Mutating an antibody Fv against Q0ATU2

We begin with an antibody Fv whose heavy CDR3 lay across the strands of its target, the protein with UniProt accession Q0ATU2, with the light chain alongside.

The starting design: VH: QVQLVQSGAEVKKPGSSVKVSCKASGYTFTSYWMHWVRQAPGQGLEWIGYINPSTGYTRYNQKFKDKATITADESTNTAYMELSSLRSEDTAVYYCARTDEWYGYMDVWGQGTLVTVSS VL: DIQMTQSPSTLSASVGDRVTITCSASSSISYMHWYQQKPGKAPKLLIYDASYLESGVPARFSGSGSGTEFTLTISSLQPDDFATYYCQQYNDYPLTFGQGTKVEVK

The target: MLDKKARIRTSREYRNVFEKGKRLSGRFLIIYYVENALDNNRFGFITNKKIGMAVIRNRIKRQLRAIVREYQGQVKNKHDIVLVARAGIGKSSFEGMEKDYIAIMKKAGLFARNANKID

This is the structural model for those sequences.
Amino acid sequence: MLDKKARIRTSREYRNVFEKGKRLSGRFLIIYYVENALDNNRFGFITNKKIGMAVIRNRIKRQLRAIVREYQGQVKNKHDIVLVARAGIGKSSFEGMEKDYIAIMKKAGLFARNANKID
Amino acid sequence: QVQLVQSGAEVKKPGSSVKVSCKASGYTFTSYWMHWVRQAPGQGLEWIGYINPSTGYTRYNQKFKDKATITADESTNTAYMELSSLRSEDTAVYYCARTDEWYGYMDVWGQGTLVTVSS
Amino acid sequence: DIQMTQSPSTLSASVGDRVTITCSASSSISYMHWYQQKPGKAPKLLIYDASYLESGVPARFSGSGSGTEFTLTISSLQPDDFATYYCQQYNDYPLTFGQGTKVEVK
């Protein structure tokens, strides 16, 4: 589970990432990301009704939170990052989402070179 | 159920202005962004700009920055676009279309408003 | 600005034909959509995120592609499919559409 301070919470915070952030696309995800003024990272998650029913959308958000939590120690600090689920994500496996997340984060340059659990 | 209804056709003289309305119903107006798109006779689609109705934030295609002014009124669920200093080249059908902020597909369109500029 | 170039501009076809329309982006894009427009009507969302059919769109429509090259295919053209088709990118502002492909009766 992500710590409370590692969550994007308000509409204003989400809007800032959308309006000022960079965007990169993967197979199942799009990420938006922008530097923040904090000492930590914050993560947000977006789905919509085209993804599926609420049960499906909630499952996907839980899986993405689990993936983010597993790799958060590798992420460069001071970023707000929003994960937007693409329509095909409902048919992906956990491993498929995980591989996609890793690939996108590397492409964005958001993984620290020696990122580990120290931070 | 979800519907965008635009104001009627307008015939204008060069140098005048016009204000087109787009009334939304069947959904939460402030949860979607409203775009304006034009189509000159026999031509393709051209993006003008958008408004975020919850904040009033706008973004314009640079081509239309000095031509179009987009506004919204939350109390009436209505978006507006004003075109100034009309020229014959501004003759077109003008559409409003809503989008999900994060996904960018225009899933609901108004019926269009024909603006004719002639002497 | 990202340019979207459709090919062909006009296509004459008969009912039953397989129709393929292409859309090329001037640089790699993350998100693109297809719209159908009939004469005198507003555009209608047909395919979102390159390959997913909007609700109510017949299964004879399909979309594919990634990066810079995208296609819209109608497997067996029907009378209701004579229309103009537009691609649209949602990667960078300004948002841009392809110039359109008119599918007309042969």

Every structure and outcome here was computed, and none was checked by experiment. Numbering runs sequentially along each chain, not by an antibody scheme. Binder residues are marked heavy or light, and the rest are the target's.

At the centre, heavy W102 nestled among target Y14, F18, Y32, I46, V82 and V84, while heavy Y103 lay against I46, N48, V84 and A85. Further out, light D49 formed a salt bridge with R86, and light E54 with K50. Each mutant was built on the running best and compared with it.

1. With light S30G and light Y90F, computed binding went up slightly, giving a new running best. The glycine's backbone hydrogen-bonded to R86, which the serine had only grazed. The phenylalanine stayed on F18 and traded a backbone hydrogen bond to R23 for packing. The heavy chain also picked up R15 and E19, so the gain had several possible sources.

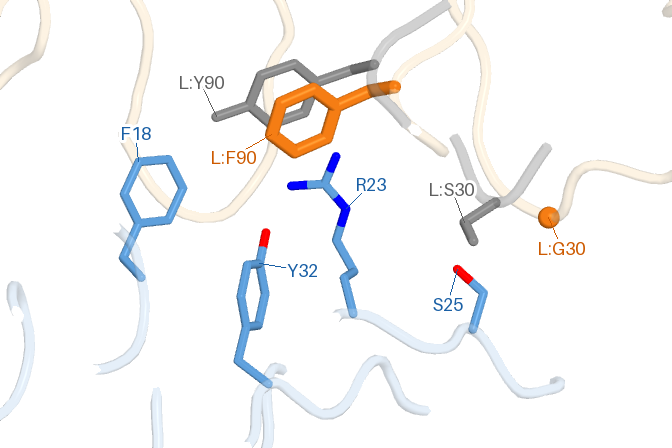
Light Y90F and S30G beside target F18, R23 and S25, with old side chains gray, new ones orange and target residues blue. The close-ups each come from a single predicted structure, whose polar contacts are dashed; the text goes by what most predictions agree on, which may be fewer bonds.

2. Heavy S31W, T55K and Y103H made a poorer predicted binder and were dropped. The tryptophan found no lasting contact, and the lysine sat against the like-charged R15. The histidine hydrogen-bonded to N48 but gave up the tyrosine's packing against I46 and A85, perhaps being too small and polar for that patch. Heavy W33 and N52 also let go of E19.

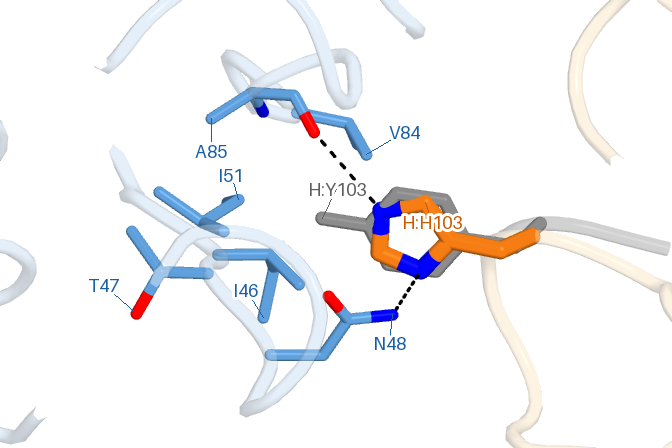
Heavy Y103H among target I46, N48, V84 and A85.

3. Heavy T30D and T55Y, with light Y31Q and D92Q, left computed binding about level and were not kept. Heavy D30 lost a backbone bond to R15, while heavy Y55 settled against that arginine. Light Q31 held I30 but not R86, and light Q92 made no steady contact. Target E19 exchanged old partners for new, so gains and losses may have cancelled.

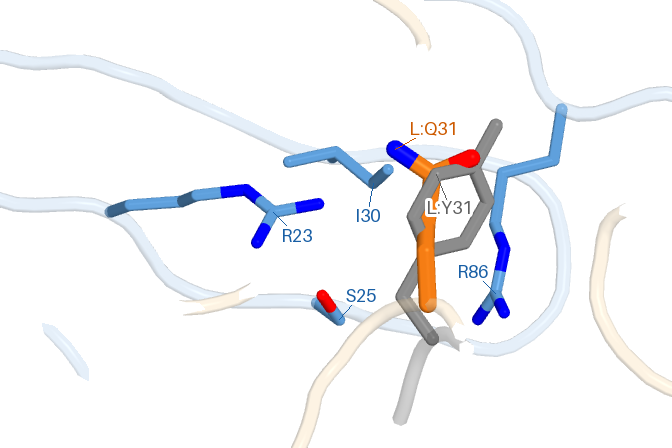
Light Y31Q near target I30 and R86.

4. Heavy W33Y and T99S, with the reversions light G30S and F90Y, were predicted to improve binding, and all were carried forward. Heavy Y33 kept the tryptophan's contacts with F18 and E19, reached R15 and hydrogen-bonded to E19. A ring bearing a hydroxyl plausibly suited this partly aromatic, partly charged helix, though the mutation was not tested alone. Heavy S99 stayed off the target, light S30 kept the bond to R86, and light Y90 hydrogen-bonded to R23 again.

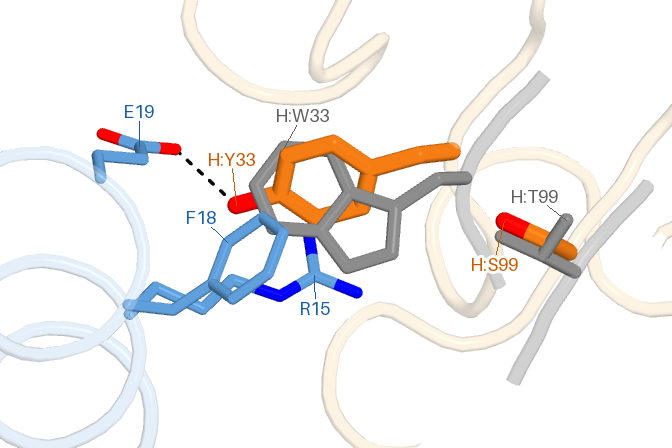
Heavy W33Y and T99S with target R15, F18 and E19.

5. Heavy Y103L and light Y52M sent computed binding sharply down, and the running best stood. The leucine touched only N48, losing I46, V84 and the hydrogen bond to the A85 backbone. The methionine held A87 but lost G88. Leucine has neither a broad ring nor a hydroxyl, making it the likelier cause, although both mutations may have contributed.

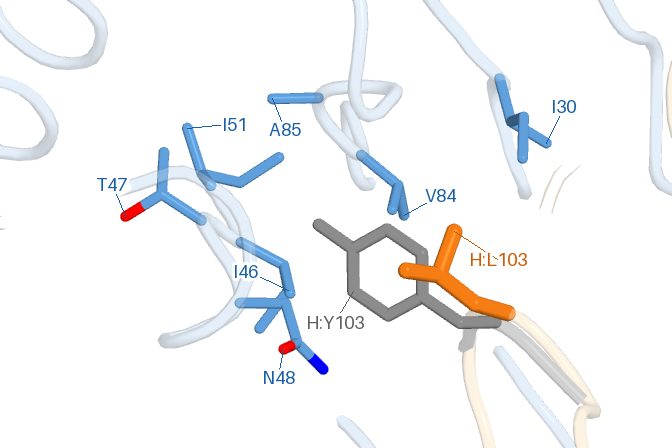
Heavy Y103L among target I46, N48, V84 and A85.

6. The mutant with heavy S99T and light Y52T was a better predicted binder and became the running best. Heavy T99, like the serine, had no steady target contact, and light T52 kept A87 without reaching G88. Elsewhere, heavy E101 gained packing against R15 and heavy Y103 lost it against A85. These contacts did not readily explain the gain.

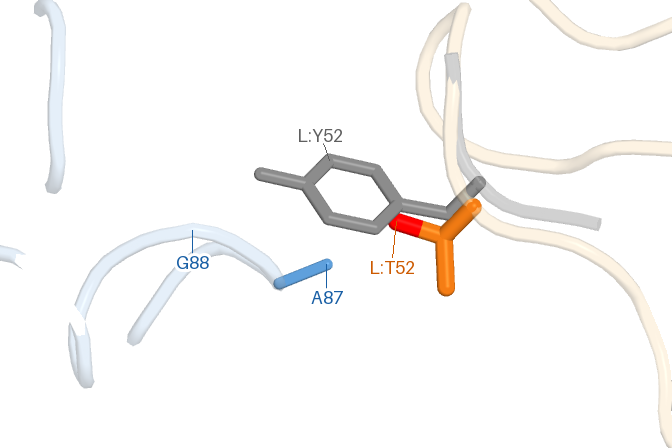
Light Y52T beside target A87 and G88.

7. Heavy Y57H and E101I were predicted to impair binding and were discarded. The histidine rested on E19 as the tyrosine had. The isoleucine still lay against R15 and F18 but could not replace the glutamate's salt bridge, and heavy S31 lost its backbone bond to R15 too. That arginine probably needed a charged partner as well as packing.

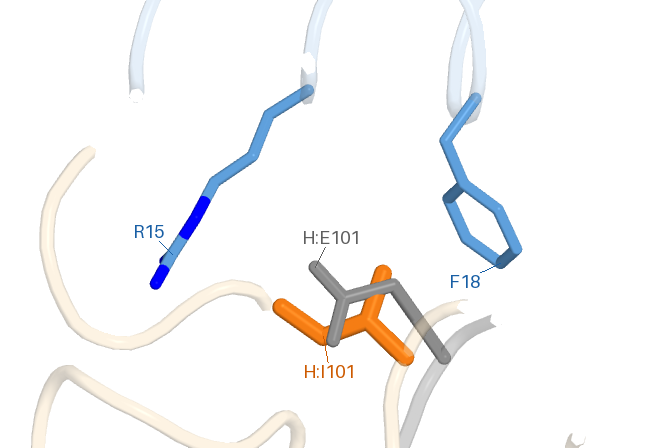
Heavy E101I beside target R15 and F18.

8. Light T52Y and E54D were predicted to be harmless, leaving the running best unchanged. The tyrosine added a hydrogen bond to the G88 backbone, and the shorter aspartate still bridged to K50, suggesting that charge mattered more than length there. Contacts elsewhere both came and went.

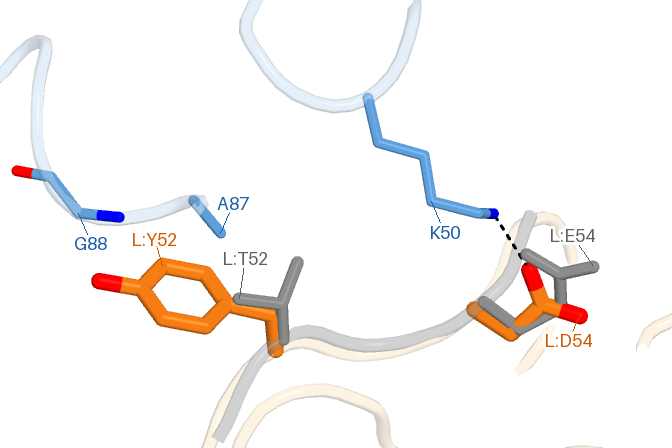
Light T52Y and E54D with target K50, A87 and G88.

9. Heavy Y32N with light S30D and T52Y nudged computed binding up, and this mutant took over as the running best. Light D30 kept the serine's hydrogen bonds to S25 and R86 and added packing against S25. Light Y52 regained G88, while heavy N32 only brushed R15, as before. Fuller contact at the light chain's edge may have helped.

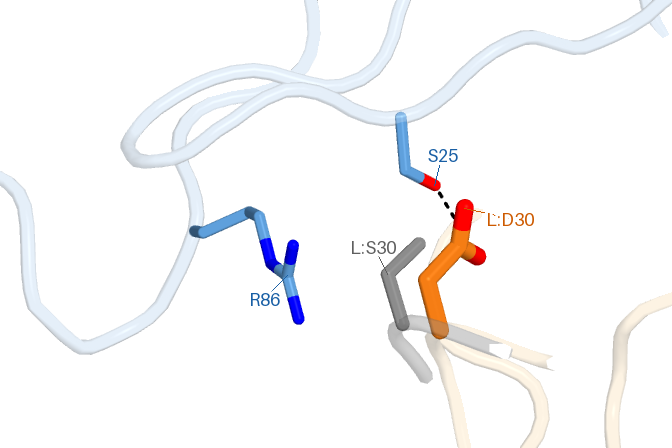
Light S30D beside target S25 and R86.

10. After heavy Y57H with light D30G and N91D, computed binding hardly moved, so none was retained. The histidine stayed on E19. Light D91 turned a faint contact with R23 into a salt bridge, but light G30, lacking a side chain, released S25, possibly offsetting it.

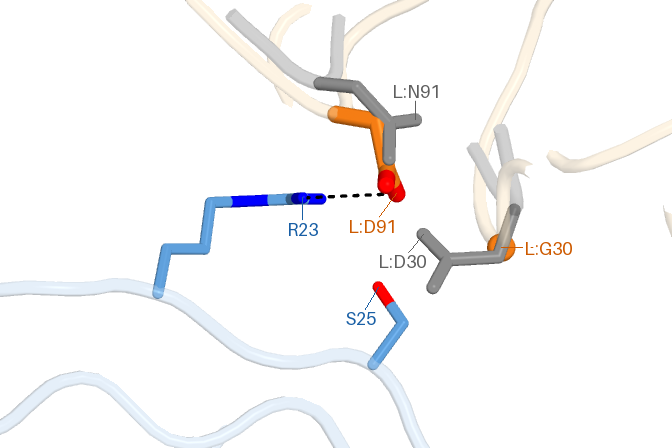
Light D30G and N91D near target R23 and S25.

11. Heavy S54E and light D30G gave an equivalent predicted binder and were set aside. Where the serine had skimmed R15, the glutamate formed a salt bridge and also hydrogen-bonded to S11. The glycine again lost S25 while keeping its backbone bond to R86.

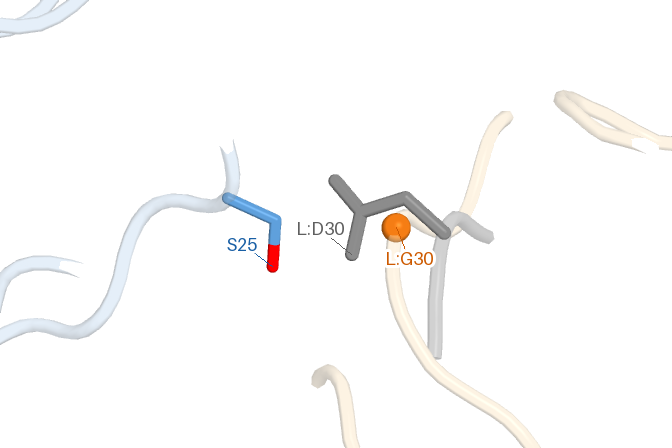
Light D30G beside target S25.

12. Light D30S, N91D and D92S were predicted to be neutral, and the running best stayed. Light S30 held R86 through its backbone but lost S25, and light position 92 remained off the target. This time light D91 merely grazed R23, so that salt bridge looked unreliable.

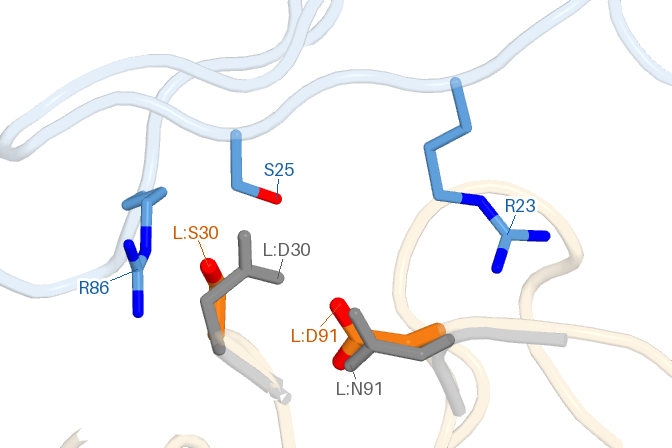
Light D30S and N91D with target R23, S25 and R86.

13. Heavy Y50W and light A50T made little difference to computed binding and were not adopted. The larger ring covered E19 as well as F18, while the threonine, like the alanine, had no target partner. Heavy Y57 reached K20, but light D30 lost its backbone bond to R86.

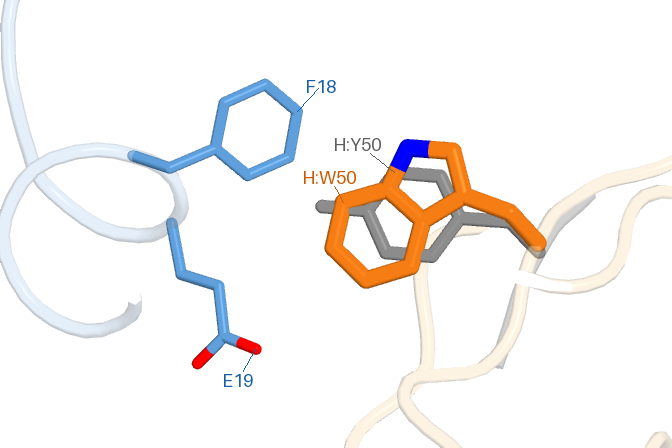
Heavy Y50W beside target F18 and E19.

14. Pairing heavy Y50W with light N91D also left computed binding flat and the running best in place. The tryptophan again spanned F18 and E19. Light D91 bonded to R23 through its backbone, while light D30 lost its hydrogen bond to S25. In neither pairing did the bigger ring bring a net gain.

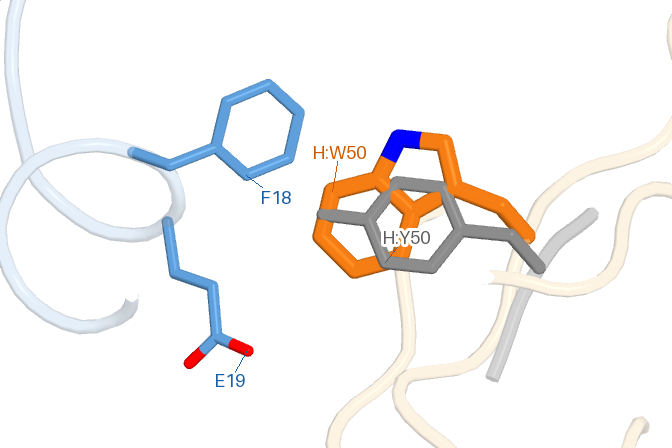
Heavy Y50W with target F18 and E19.

The best design overall was therefore mutant 9, a far better predicted binder than the start, with a confidently modelled interface. After the reversions, it differed only by heavy Y32N, heavy W33Y and light S30D.

Its sequence: VH: QVQLVQSGAEVKKPGSSVKVSCKASGYTFTSNYMHWVRQAPGQGLEWIGYINPSTGYTRYNQKFKDKATITADESTNTAYMELSSLRSEDTAVYYCARTDEWYGYMDVWGQGTLVTVSS VL: DIQMTQSPSTLSASVGDRVTITCSASSSIDYMHWYQQKPGKAPKLLIYDASYLESGVPARFSGSGSGTEFTLTISSLQPDDFATYYCQQYNDYPLTFGQGTKVEVK

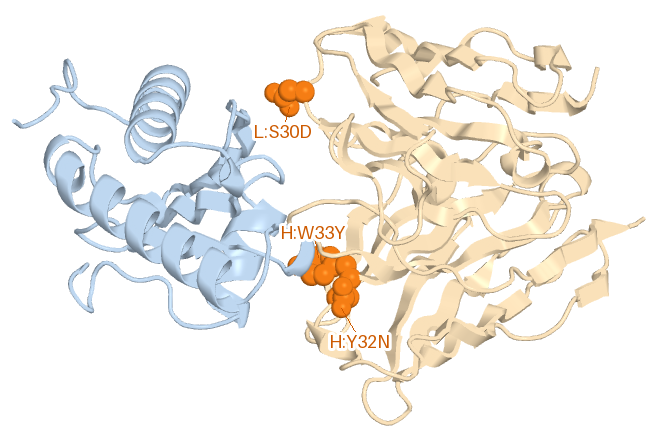
The whole final complex, with the target pale blue, the binder pale orange and side chains that differ from the start as orange spheres.

So what did this target want? The predictions favored an aromatic core: heavy W102, never varied, in the hydrophobic patch, and tyrosine at heavy 103 against I46, V84 and A85. On the helix carrying R15, F18 and E19, they favored designs with a hydrogen-bonding ring at heavy 33 and an acid at heavy 101. At the rim, acids at light 49 and 54 met R86 and K50, while light 30, 52 and 91 tolerated several side chains.

Since mutations always came in groups, these preferences are inferences. The predictions argued against histidine or leucine at heavy 103, against a hydrophobic replacement at heavy 101, and against assuming that another peripheral salt bridge or a larger ring would raise computed binding.